Fitting a nanobody to a DUF306 domain protein

The target is a DUF306 domain-containing protein from Aureimonas frigidaquae. Its binding site spans helix, strands and loops, and mixes small nonpolar side chains with amides, acids and a histidine. The chemical problem is to cover the greasy parts without burying polar groups that have no partner.

Target sequence: MALTLGLAAPLPALAQDGDTSGAAAPVGAWLVQTIEGAPTDAGVETTLVITPGGRASGTGGCNRFNAEAMIDGEQIHFGQAMATRMACQEAAMRQEAGFFAALSNITAWRVLEDGRLELTDAVGQAVLTLTRGQSA

Starting nanobody: QVKLQESGGGLVQPGESLTLSCAVSVRDFRIGGMGWYRQAPGKQREMVASINNFGYIRYLDSVKGRFTVSRDNTKNTVKLQMNSLKPEDTAIYYCNAPLPVGGKIYIYWGQGTQVTVSS

Structure prediction before any mutation:
């Protein structure tokens, strides 16, 4: 029945009453809030765009990067990041180095109750927390 | 078959050093990050150090300045130099590598090598 209540039937709307678990995270445009539990610098933006085609891109804080992003259910693995090699202020360079180091240890993802994306390592420890930064 | 093989563990006195080595049997060693984890009796396994193909490195705070991780892509090995060892470093040390194979991500662990630091 199209008005099935438990399925959150706002019909032309948010859910499109489809598979929201597969259609949203971890695919999306994300803004990094924490790296290894430490908040990012307010003056330094770190972004991560994950596509359905298995690519990741964005800025580490100074340099733009590109990497493979393999998604397998609740698992995710980032391949070798290729980045531009600009020099920026020290805060941006430190944040970027921490972000690129963090990417290499990520093995899983989950969405928190508040809608943030959390990327975790092989023992389930939070490595990155992210909010949607998408233009929609 | 993919295997990670740790070596270099042992019994040492506080302040002494050990070098752990992890040999990787896959031909394509250029996969992402590899790392060292440890598990002390009664505790959860924790990350100790990791290194990726670009040389970006992470350390557990309690080992910074004492431990150094390095990677030799020509020998398919990752090493952990442990200096100034303390009793709280006593644990089984595991190397870890996530490997994407056939659209799946497999997380490989070595069998572990025991490090014991006693007085």

Residues are numbered sequentially along each chain, not by an antibody scheme, and mutations are always in the binder. All structures and changes in binding here are predictions, not measurements.

Trial 1. The binder bearing G33R, in CDR1, is predicted to stick to the target far worse than the starting design. The glycine only grazes the target's S104, and the arginine variant has no reliable modelled pose. A long, charged side chain may be hard to accommodate so near the target's helix.

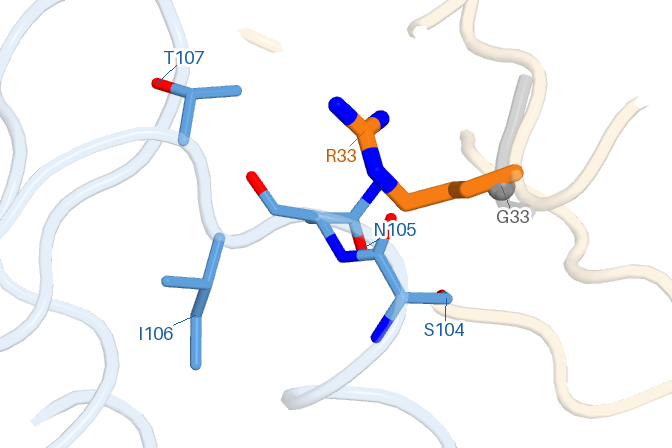
G33R laid onto the earlier pose near target S104 and N105, with the old residue gray, the new one orange and the target's residues blue. These views use one predicted model apiece and draw its polar contacts as dashes; some don't hold up in repeat predictions, and the text doesn't count them.

Trial 2. For the variant with R58K in CDR2 and I107F in CDR3, we'd expect binding to be much weaker than the starting design's. R58 forms a salt bridge with the target's E36, hydrogen-bonds to its N105 and lies against its A101, while the binder's I107 rests on target T107. The variant cannot be placed with confidence. Lysine keeps the charge but offers fewer hydrogen bonds, and phenylalanine adds bulk, so either could be responsible.

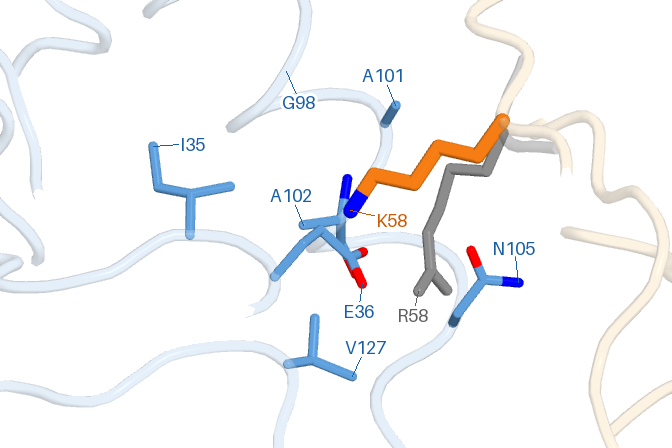
R58K laid onto the earlier pose, with target E36, A101 and N105 nearby.

Trial 3. Provided P100L is present in CDR3, the binder's predicted hold on the target tightens. Proline touches the target's M70 and H77, whereas leucine keeps only H77, and the binder's F54 and P98 lose contact with target A81 and H77, respectively. These contacts do not explain the gain, though leucine may fit the histidine ring better or relax the loop. P100L is carried forward.

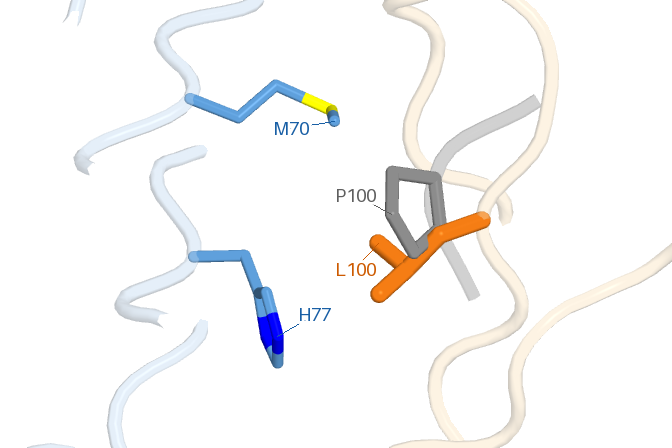
P100L beside target M70 and H77.

Trial 4. The variant with F54A in CDR2 and N96G in CDR3 should bind less tightly than the best design so far. F54 lies against the target's Q80 and N96 brushes its A122, but neither replacement makes a lasting contact. The pose shifts, costing the binder's R30 its salt bridge to target E68, and its I105 both a contact with target M70 and a backbone hydrogen bond to D72. Either the missing ring or a more flexible CDR3 could be the cause.

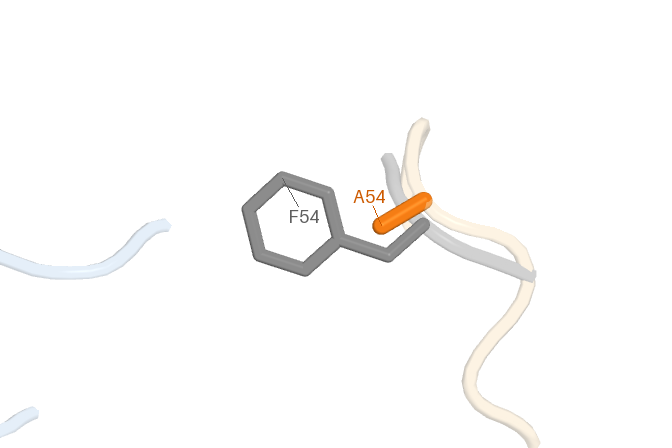
F54A, with the old binder laid onto the new pose and no target residue close enough to draw.

Trial 5. The binder bearing N52A, in CDR2, is predicted to stick better than the best design so far. Asparagine presses against the target's S104, which alanine hardly reaches. Perhaps the amide crowds the helix, or sheds water without gaining a hydrogen bond. N52A is kept.

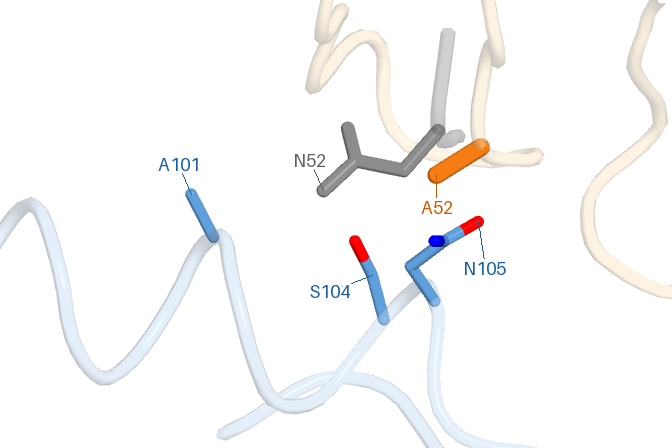
N52A near target A101, S104 and N105.

Trial 6. For the G33I variant, we'd expect much weaker binding than for the best design so far. Glycine has no persistent target contact here, and with isoleucine no dependable pose emerges. As with arginine, the surroundings may leave too little room for a side chain.

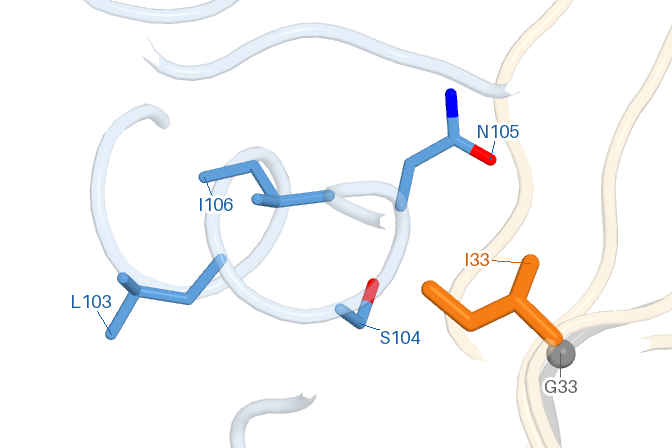
G33I laid onto the earlier pose near target S104, N105 and I106.

Trial 7. With I105Q in CDR3, the predicted hold loosens sharply. The isoleucine nestles among the target's M70, D72, Q75, I76 and H77, and its backbone hydrogen-bonds to D72. The glutamine variant finds no convincing pose. Despite its polar neighbours, this spot seems to need a hydrophobic side chain, which can pack against their carbon atoms without the cost of burying an amide.

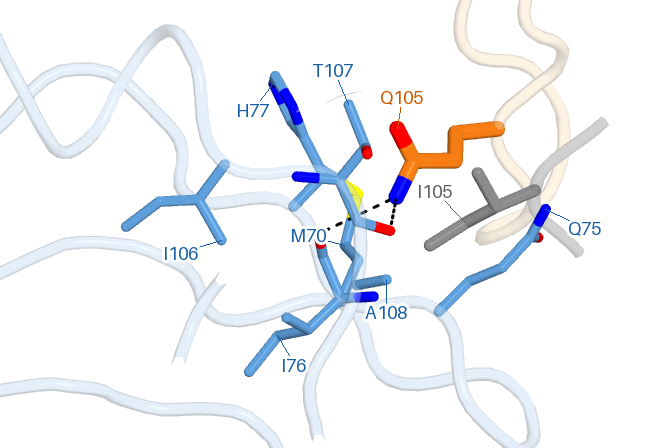
I105Q among target M70, Q75, I76 and H77.

Trial 8. The S50Y variant, altered in CDR2, should bind far less tightly than the best design so far. Serine hydrogen-bonds to the target's N105, while the tyrosine variant's placement is uncertain. Tyrosine also has a hydroxyl, but carries it on a large ring, probably too far out to make the same bond.

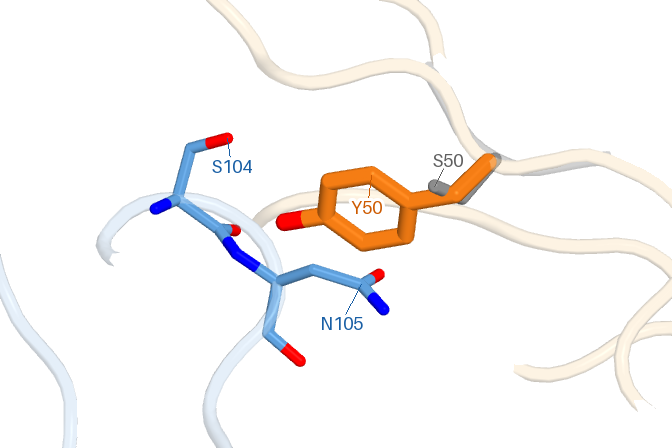
S50Y laid onto the earlier pose beside target S104 and N105.

Trial 9. The binder bearing A52S is predicted to stick about as well as the best design so far. Both residues just skim the target's S104. Together with N52A, this suggests that small size matters more here than polarity. Alanine stays.

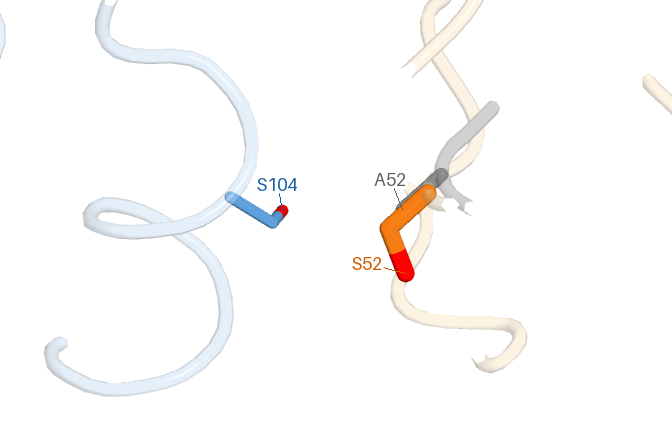
A52S beside target S104.

Trial 10. For the variant with S50H and I107S, we'd expect binding to be far weaker than that of the best design so far. The original residues hydrogen-bond to the target's N105 and pack against its T107, respectively, and the variant has no trustworthy pose. Histidine may crowd position 50, as tyrosine seems to, but losing the hydrophobic side chain at 107 could matter too.

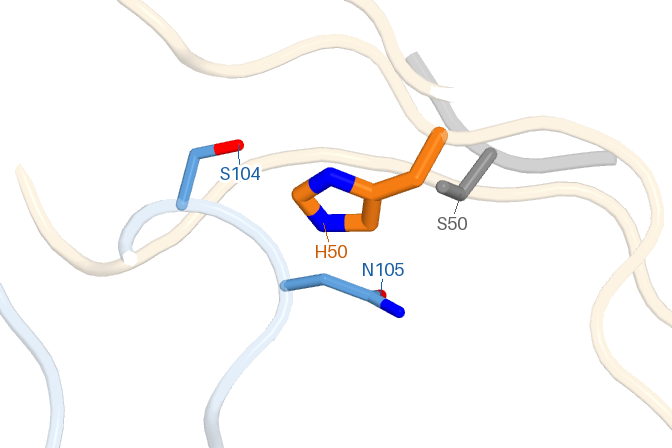
S50H near target S104 and N105.

Trial 11. Provided G103R is present in CDR3, the modelled hold tightens. Like glycine, arginine makes only glancing contact with the target's M70, I71 and D72. Elsewhere, the binder's S50 gains packing against target N105, and its R58 against target E36. The benefit may be indirect, since no salt bridge appears for the new arginine. G103R is carried forward.

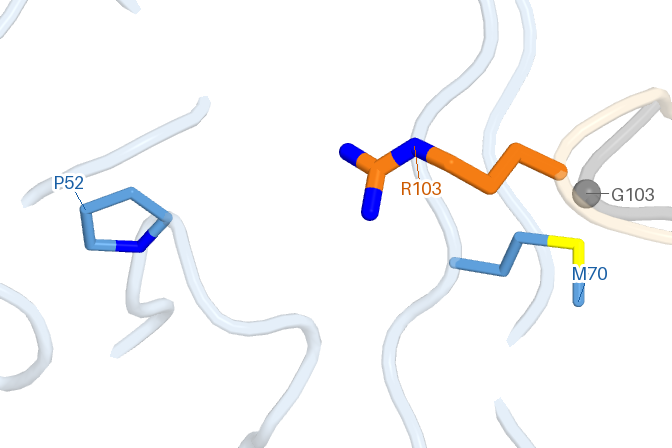
G103R with target P52 and M70.

Trial 12. The G33I variant, now made with R103 in place, should bind far less tightly than the best design so far. Glycine grazes the target's H77 and S104, whereas isoleucine presses on its N105. The binder's S50, R58 and I107 lose their packing against target N105, A101 and T107, respectively. The new side chain apparently makes its contact at its neighbours' expense.

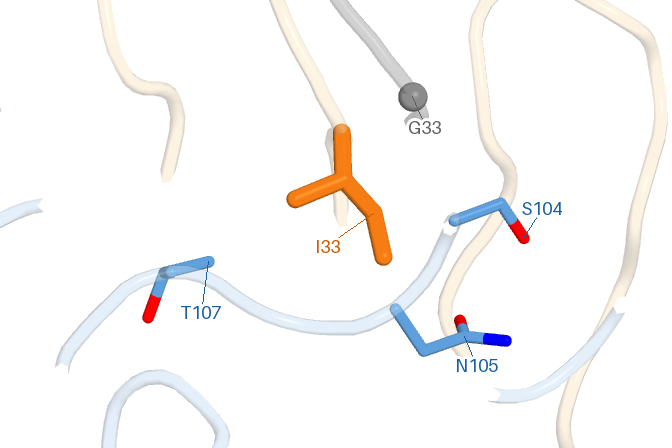
G33I near target S104, N105 and T107.

Trial 13. The binder bearing R30S in CDR1 and F54Y in CDR2 is predicted to stick worse than the best design so far. Serine gives up the salt bridge to the target's E68. Tyrosine keeps the contact with target Q80, adds G79 and S104, and hydrogen-bonds to the backbone of F78. The binder's P98 gains contact with target T107, while its S50 loses packing against N105. The losses may outweigh the gains, but neither mutation is tested alone.

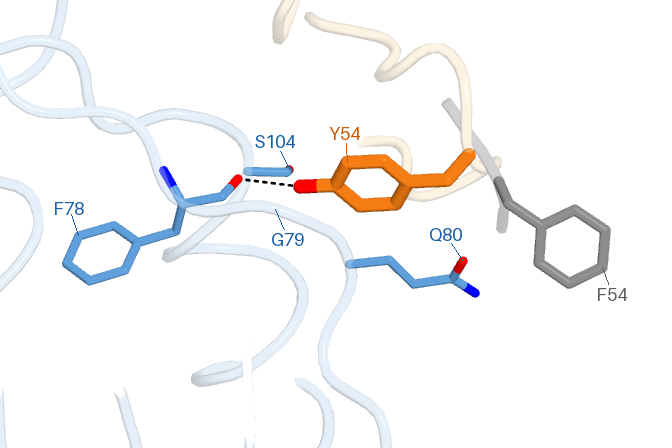
F54Y with target F78, G79, Q80 and S104.

Trial 14. For the variant with G33I in CDR1 and P98V in CDR3, we'd expect stronger binding than for the best design so far. Isoleucine now packs against the target's H77 and N105, and the light contact at binder position 98 moves from target H77 to T107. The backbones of the binder's I51 and A52 gain hydrogen bonds to target N105, and A52 settles against S104. The binder's R30 loses its salt bridge to target E68, and its R58 no longer packs against target A101. G33I alone does badly in this same background, so replacing the rigid proline plausibly lets isoleucine fit. P98V alone is untested, and both mutations are kept.

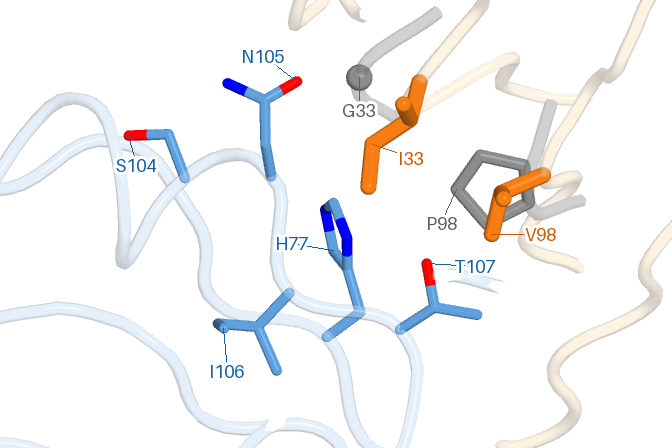
G33I and P98V near target H77, S104, N105 and T107.

Trial 15. With L100G, the predicted hold loosens greatly. Leucine lies against the target's H77, while glycine merely brushes its M70. The binder's I51 and A52 lose their backbone bonds to target N105, and its Y37 loses packing against target A122. New contacts from binder R58 to target D121 (a salt bridge) and binder V98 to target T107 do not compensate. Leucine probably both covers the histidine and steadies the loop, and it stays.

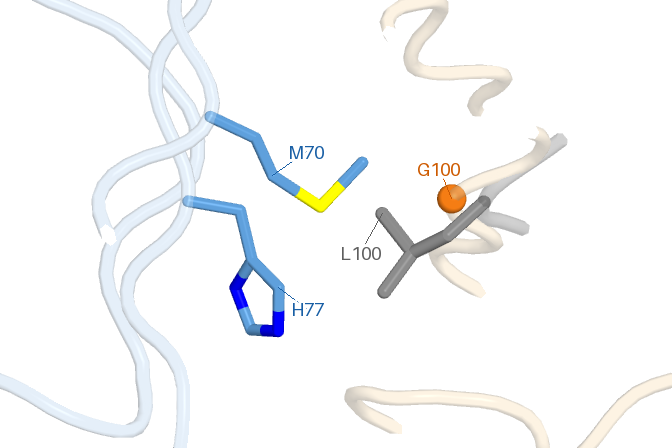
L100G beside target M70 and H77.

The best design overall comes from trial 14 and carries G33I, N52A, P98V, P100L and G103R. It is predicted to bind far better than the start, with a confidently modelled interface.

Final sequence: QVKLQESGGGLVQPGESLTLSCAVSVRDFRIGIMGWYRQAPGKQREMVASIANFGYIRYLDSVKGRFTVSRDNTKNTVKLQMNSLKPEDTAIYYCNAVLLVGRKIYIYWGQGTQVTVSS

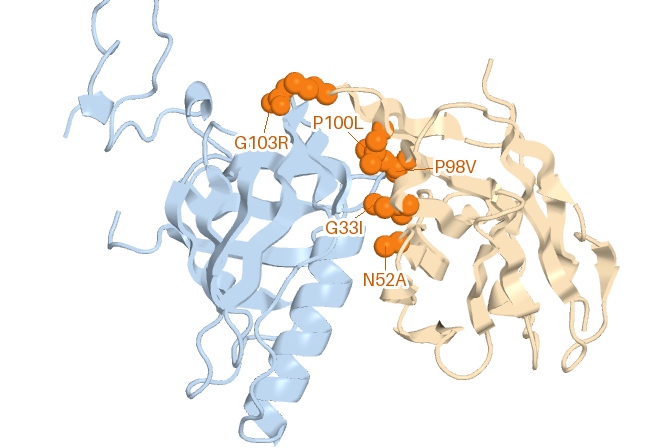
The final complex, with the target pale blue, the binder pale orange and the side chains that differ from the start as orange spheres.

The predictions favor a binder that surrounds the target's N105 with hydrogen bonds, from a small serine at 50 and the nearby CDR2 backbone, with alanine or serine at 52. Along the target's M70 to H77 stretch, they favor aliphatic side chains, I105 and L100, with R103 at the edge. Isoleucine at 33 is favored only alongside V98.

The final model also keeps the binder's F54 on target Q80, R58 paired with target E36 and I107 on target T107, though these are changed only in double mutants. Never varied are the binder's K104, paired with target D72, Y56 on the target's helix, and framework Y37, R45 and W109 over target A122 and V123. The predictions argue against a ring at binder position 50, glutamine at 105, glycine at 100, and a large side chain at 33 while proline remains at 98.